# Shaping a minibinder for a Nocardiaceae histidine kinase

The target, a histidine kinase from Nocardiaceae or possibly one domain of it: MATVPSGVALSDAAERSSRDAYSRSDSERIDHILITMRRALRQVEAIGSVDVELLERNSTAGLVIERVLANLTDMAFDINCHVSRASSGRTPQTFSESCEGAIRSGLIDRELASELMPADGPHHVVMQLCLDTEPEQVEAVVARALSAFQEFEQRATEWAGRGDVV

The starting binder, 70 residues long: SEAETERKLEEFIDAFMGLIIEGQKNDKALIRSLISQARELKKIYEDAGDDATAKEVQFHLEIAEYLDAQ

Predicted structure:
């Protein structure tokens, strides 16, 4: 009975199997995050226009918006990290680094990155505008953040569907 | 089943959003029912290893608990 050279044949098969599992696992992870992201986007959309009058009469809606935007930011960070690691092997440490990694990977462009990265992040912008800026700007800021995360979700869905990982 | 759990999640989200949008934040029975549902769903998704969905439910649970404390 001939013995297969186990080191060579098994090593090649194991490497191929590991790469296939890694690619499938990353794609499944991104797709799962996107499902949660879409659900979060629908919740913001259900609230509708977020202006000062809404926040004054329904401060709880303000709390929900803030938490959903924070969660969207975290999910975008996670997707950026997966994409950056798949493209360059580096894992970003900050949200800003993650957007730079996502740009280099082709997931987003610089314009979208700037919409995701106001000086303090989307959820911080709501808090700062309530404290530092004219109330009438709150609606526009929330609307821009929502639009940016909608575009991000679309791009990430397309990126995950390209089959770039084999 | 996964389909049954997913249906419960969507029903929970819809009821929670209805509470927030319709301003029913004084309905303590509804709020406490949502807290109970959120705790059940969080455990199910944590046990399934679905950390993203569990985190989403956790955020809603925190808001519902805040409302109950008011």
């Amino acid at each position: 009975m001939a013995t297969v050279p186990s080191g060579v044949a098994l090593s090649d098969a194991a490497e191929r199997s590991s790469r296939d599992a890694y690619s499938r696992s990353d794609s499944e992870r991104i797709d799962h995050i996107l499902i949660t992201m879409r659900r979060a986007l629908r919740q913001v959309e259900a609230i509708g226009s977020v202006d000062v009058e809404l926040l004054e009469r329904n401060s709880t809606a303000g709390l929900v918006i803030e938490r959903v935007l924070a969660n969207l930011t975290d999910m975008a960070f996670d997707i950026n990290c997966h994409v950056s690691r798949a493209s360059s092997g580096r894992t970003p440490q900050t949200f800003s680094e993650s957007c730079e990694g996502a740009i280099r990977s082709g997931l987003i462009d610089r314009e979208l990155a700037s919409e995701l990265m106001p000086a303090d992040g989307p959820h911080h912008v709501v808090m700062q505008l309530c404290l530092d800026t004219e109330p009438e700007q709150v609606e526009a800021v929330v609307a821009r953040a929502l639009s940016a995360f909608q575009e991000f979700e679309q791009r990430a869905t397309e990126w995950a569907g390209r089959g770039d990982v084999v | 089943s996964e389909a049954e759990t997913e249906r419960k999640l969507e029903e929970f989200i819809d009821a929670f959003m209805g509470l927030i949008i319709e301003g029913q934040k004084n309905d303590k029975a509804l709020i406490r029912s949502l807290i109970s549902q959120a705790r059940e769903l969080k455990k199910i998704y944590e046990d399934a290893g679905d950390d993203a969905t569990a985190k989403e439910v956790q955020f809603h649970l925190e808001i519902a608990e805040y409302l109950d404390a008011q």

The site was mostly helical. On the target, H32, T36, R39 and Q43 formed a polar stretch, A46, I47, A61, L63 and V64 offered nonpolar surface, and R67, N71 and D74 added further polar groups. The binder faced them mainly with helices 1 and 3.

Nothing was measured: all structures and effects on binding were computed. Each round edited the incumbent, the best design so far, and only improvements were carried forward.

## Around target H32 and V64

Round 1 made D50Y in a binder loop, where the aspartate had touched and hydrogen-bonded to target H32. The variant was predicted to engage the target more tightly than the start, and became the incumbent. Tyrosine lay against H32 without the hydrogen bond, while binder M17, G49 and A52 gained contacts with target V64, R29 and M75, respectively. Nonpolar packing probably suited this spot better than a charge.

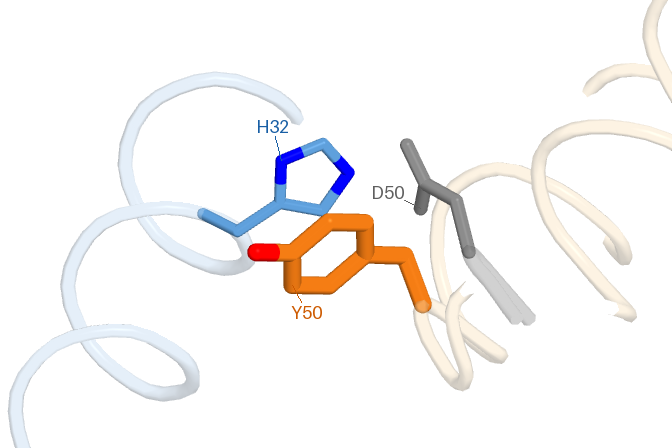
D50Y beside target H32, with the old side chain gray, the new one orange and target residues blue. The close-ups each come from a single predicted structure, whose polar contacts are dashed; only those that persist from model to model count as bonds in the text.

Round 2 tried I20F in helix 1. The isoleucine had nestled against target T60, A61 and V64, its backbone hydrogen-bonded to N58. The predicted effect on binding was strongly unfavorable. Phenylalanine lost N58 and A61, and its neighbors also shed contacts, suggesting that the ring was too bulky.

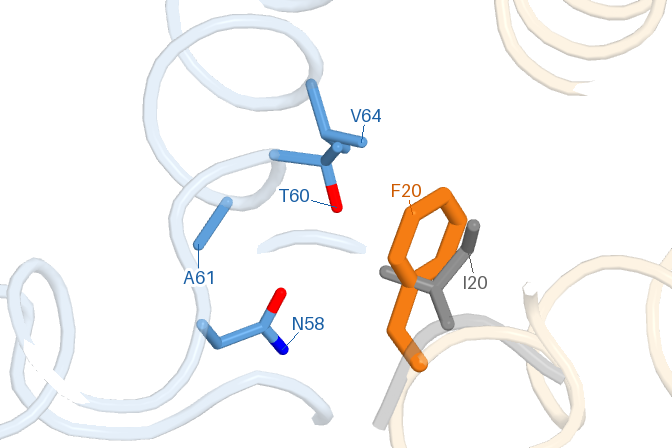
I20F among target N58, T60, A61 and V64.

Round 3 placed T53R in helix 3, where threonine had hydrogen-bonded to target H32 and T36. The modelled interaction was weakened. Both bonds disappeared, and the arginine sat near target R39, probably adding repulsion between like charges.

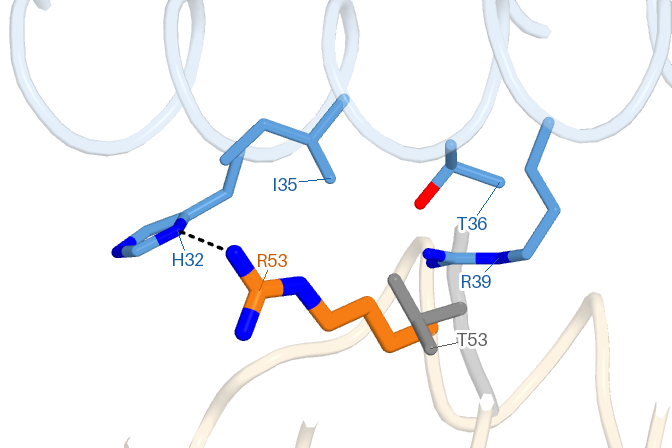
T53R with target H32, I35, T36 and R39.

Round 4 combined F16L and M17L in helix 1. Both original residues had touched target V64, and the methionine also reached Q43 and I47. This binder was predicted to hold less tightly than the incumbent. L16 made no lasting contact, and L17 kept only Q43. Leucine may have lacked the reach, though neither edit could be blamed alone.

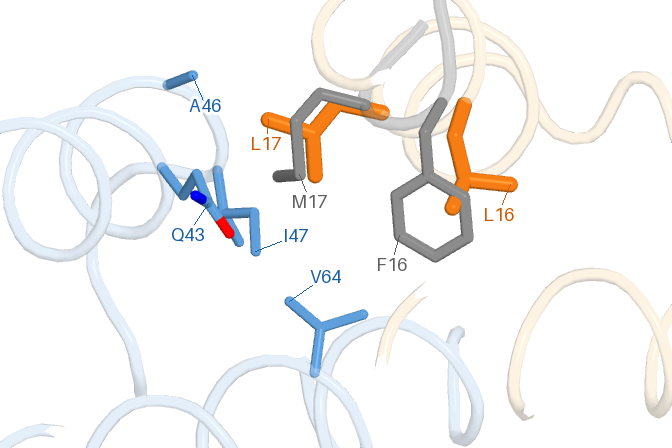
F16L and M17L with target Q43, A46, I47 and V64.

## Target Q43, R39 and the interface margins

Round 5 introduced H60Y in helix 3, where histidine had hydrogen-bonded to target Q43. The computed effect was highly unfavorable. Tyrosine still bonded to Q43, although binder E56 lost its packing against target R39. The contacts hardly explained so large a penalty; the longer side chain may have crowded the site.

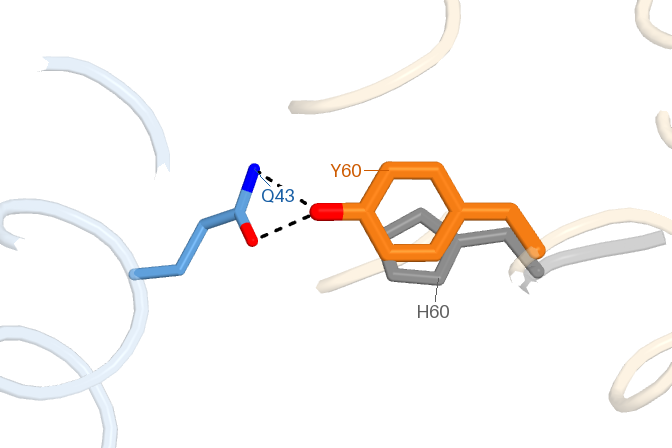
H60Y beside target Q43.

Round 6 made L9W in helix 1, replacing a leucine that rested against target R39. The predicted interaction was greatly weakened. Tryptophan still touched R39, whose salt bridge passed from binder E56 to binder E6. The bulky double ring was a possible cause.

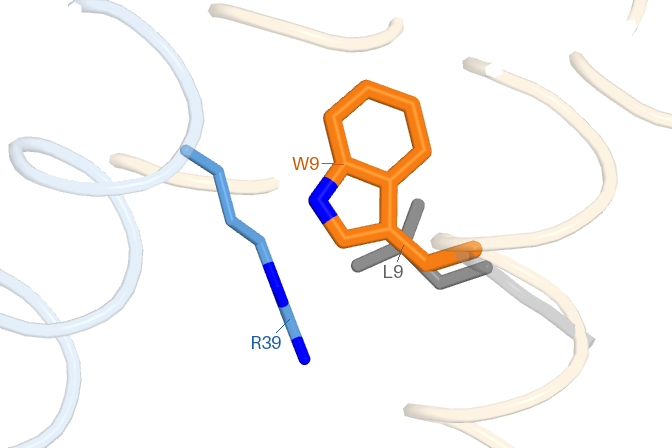
L9W beside target R39.

Round 7 paired K25R in a binder loop with A52L in helix 3. The lysine had hydrogen-bonded to target N58, and the alanine had touched target M75. The variant was expected to bind less tightly than the incumbent. Arginine kept the bond, and leucine reached target I33 and D78 as well as M75. These contacts neither explained the decline nor identified the responsible edit.

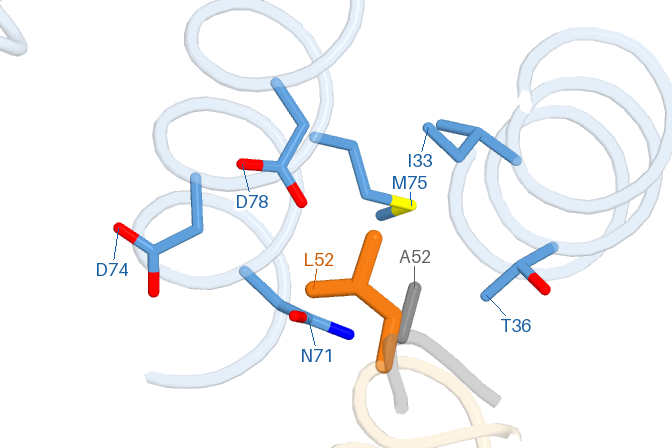
A52L with target I33, T36, N71, D74, M75 and D78.

Round 8 returned to the binder leucine against target R39 with L9Y. The predicted effect was essentially null, so leucine stayed. Tyrosine touched R39, and the salt bridge again moved from binder E56 to E6. That exchange alone was therefore unlikely to explain the cost of the larger tryptophan.

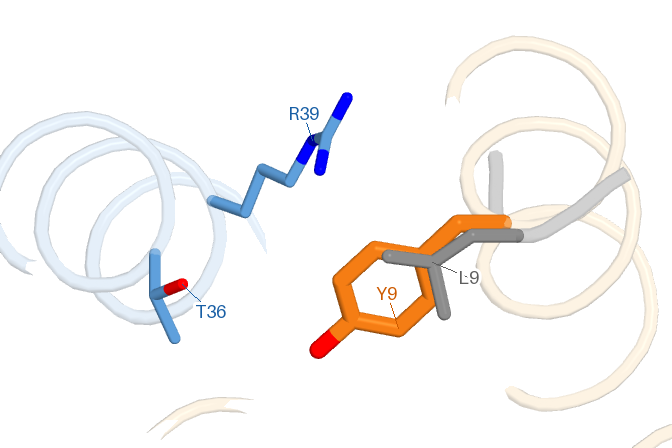
L9Y with target T36 and R39.

## From the target's N58 loop to M75

Round 9 combined I20V and K25D. Binder I20 had contacted target N58, T60, A61 and V64, while K25 had bonded to N58. The modelled interaction was strengthened, and both edits joined D50Y in the incumbent. Valine kept the isoleucine's contacts, and aspartate hydrogen-bonded to target T60. An easier fit, the new bond or both may have helped.

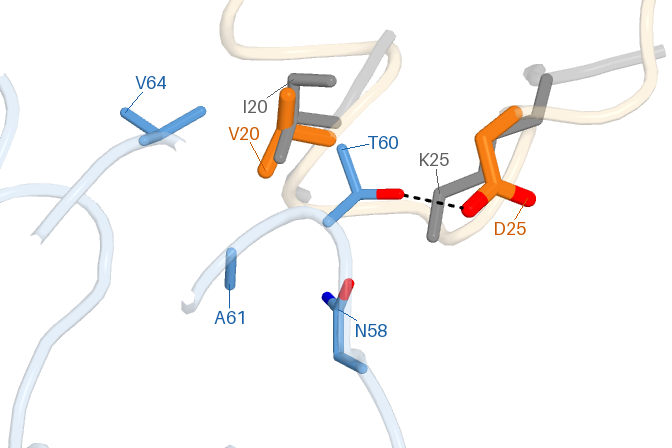
I20V and K25D with target N58, T60, A61 and V64.

Round 10 tried K55Q in helix 3, where lysine had formed a salt bridge with target D74. The variant was predicted to bind about as tightly as the incumbent and was set aside. Glutamine only grazed target N71, so the lost bridge apparently contributed little, as is common when water competes for charged groups.

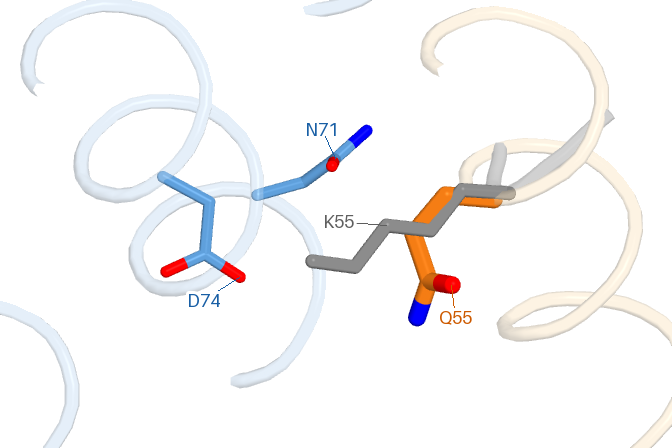
K55Q with target N71 and D74.

Round 11 made F59S in helix 3, whose phenylalanine had lain against target R67 and N71. The computed effect on binding was favorable, and this variant became the incumbent. Serine still touched R67 and now hydrogen-bonded to N71. A small hydroxyl group probably matched these polar neighbors better than a hydrophobic ring.

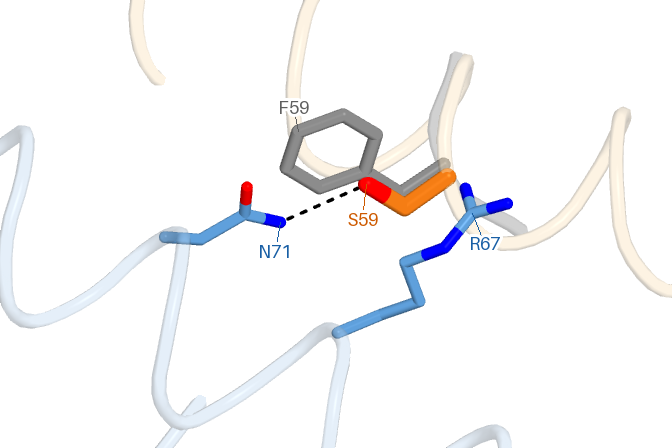
F59S with target R67 and N71.

Round 12 introduced A52Y, where the binder's alanine now touched target T36 and M75. The predicted interaction was preserved, and alanine stayed. Tyrosine spread across target I33, D74, M75 and D78, hydrogen-bonding to D78. Both it and binder E56 lost contact with T36, which may have offset the gains.

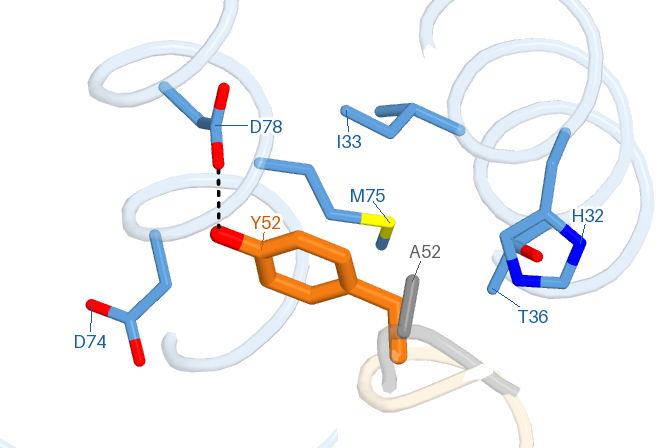
A52Y with target H32, I33, T36, D74, M75 and D78.

## Target L63, V64 and Q43

Round 13 placed Y66M in helix 3, where tyrosine had leaned on target L63. This binder was expected to hold about as tightly as the incumbent, which remained. Methionine scarcely reached L63, suggesting that the contact mattered little.

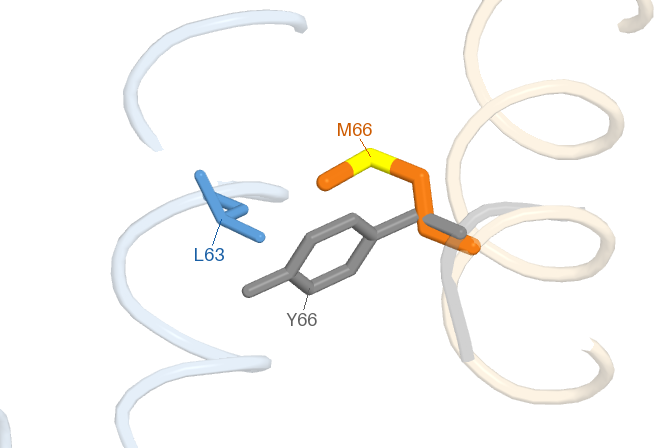
Y66M beside target L63.

Round 14 combined M17W and A52V. The binder's methionine had spanned target Q43, I47 and V64, and its alanine had met T36 and M75. The predicted effect was strongly unfavorable. Tryptophan kept those partners and hydrogen-bonded to Q43, while valine added target H32 and I33. However, binder V20 lost target V64, and binder I21 lost A46 and I47. Tryptophan may have wedged helix 1 away, but its effect was not isolated from valine's.

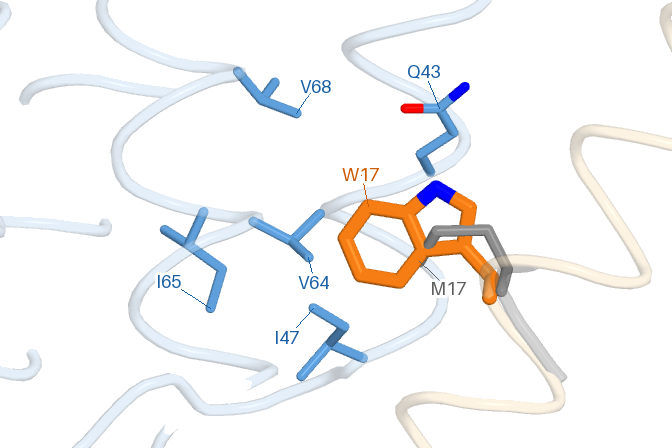
M17W with target Q43, I47, V64, I65 and V68.

Round 15 tried H60L at the binder histidine bonded to target Q43. The modelled interaction was preserved, so histidine stayed. Leucine merely brushed Q43, helix 1 lost some packing, and binder I63 gained target R67. Taken with H60Y, this suggested that avoiding bulk mattered more here than keeping the hydrogen bond.

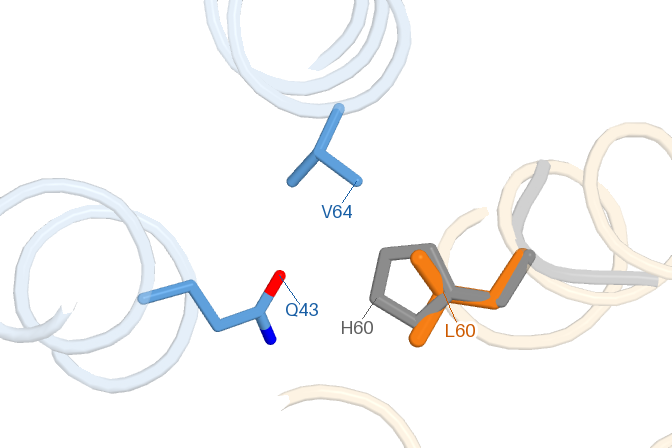
H60L with target Q43 and V64.

## Beside target D74 and H32

Round 16 made K55Y, again replacing the binder lysine paired with target D74. The variant was predicted to engage about as tightly as the incumbent and was not kept. Like glutamine, tyrosine only skimmed target N71, further evidence that the salt bridge was dispensable.

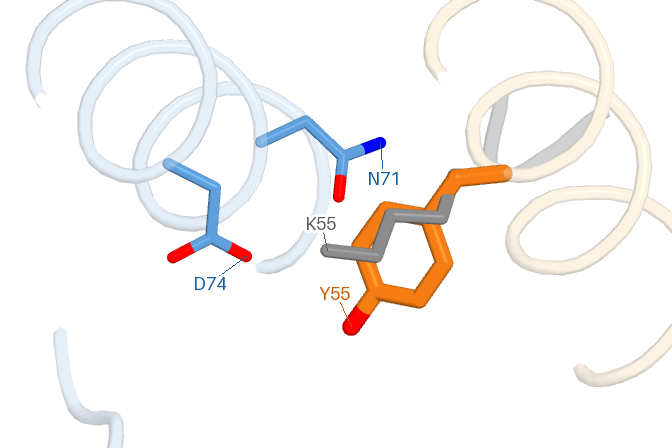
K55Y with target N71 and D74.

Round 17 introduced Y50I, where the binder's loop tyrosine had rested on target H32. The computed effect on binding was roughly null, and tyrosine remained. Isoleucine also lay against H32, so an aromatic ring seemed unnecessary.

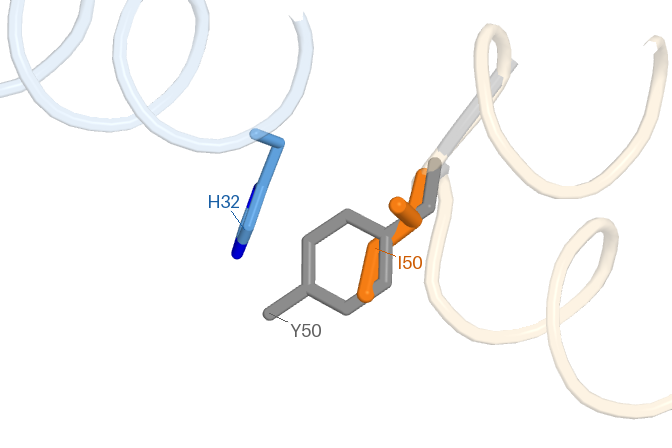
Y50I beside target H32.

Round 18 tried Y50M at the same contact with target H32. The predicted interaction was preserved, leaving the incumbent in place. Methionine met H32 too, consistent with a general preference for nonpolar surface over aspartate.

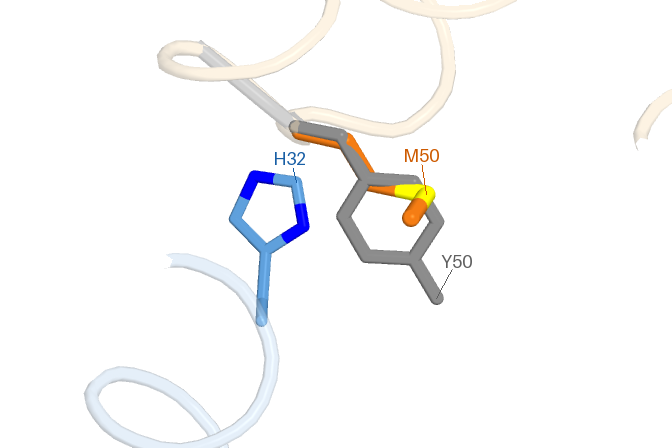
Y50M beside target H32.

## The whole interface

The best design overall: SEAETERKLEEFIDAFMGLVIEGQDNDKALIRSLISQARELKKIYEDAGYDATAKEVQSHLEIAEYLDAQ

It carried D50Y, I20V, K25D and F59S. Its predicted binding was far better than that of the start, and its interface was modelled with confidence.

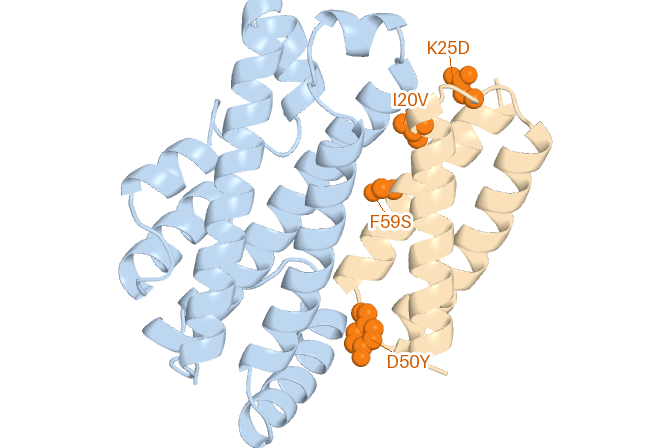
The final complex, with the target pale blue, the binder pale orange and side chains that differ from the start as orange spheres.

The predictions favored a hydrophobic face on binder helix 1, with I13, F16, M17, V20 and I21 covering the target around Q43, I47 and V64. Phenylalanine at 16 with methionine at 17 fared better than paired leucines, and a compact valine at 20 was favored together with aspartate at 25. At binder position 50, tyrosine, isoleucine and methionine served about equally against target H32.

Along binder helix 3, the predictions favored small hydrogen-bonding side chains: threonine at 53 for target H32 and T36, and serine at 59 for target N71. Binder E56 and E62 paired with target R39 and R67, and binder I63 and L67 added packing, though none of these was edited. Binder positions 55 and 66 tolerated the substitutions tried.

The models disfavored added bulk in the form of tryptophan at binder position 9, phenylalanine at 20 and tyrosine at 60, as well as arginine at 53, near target R39. The pairs M17W with A52V and K25R with A52L also fared worse, even though their new side chains touched more of the target.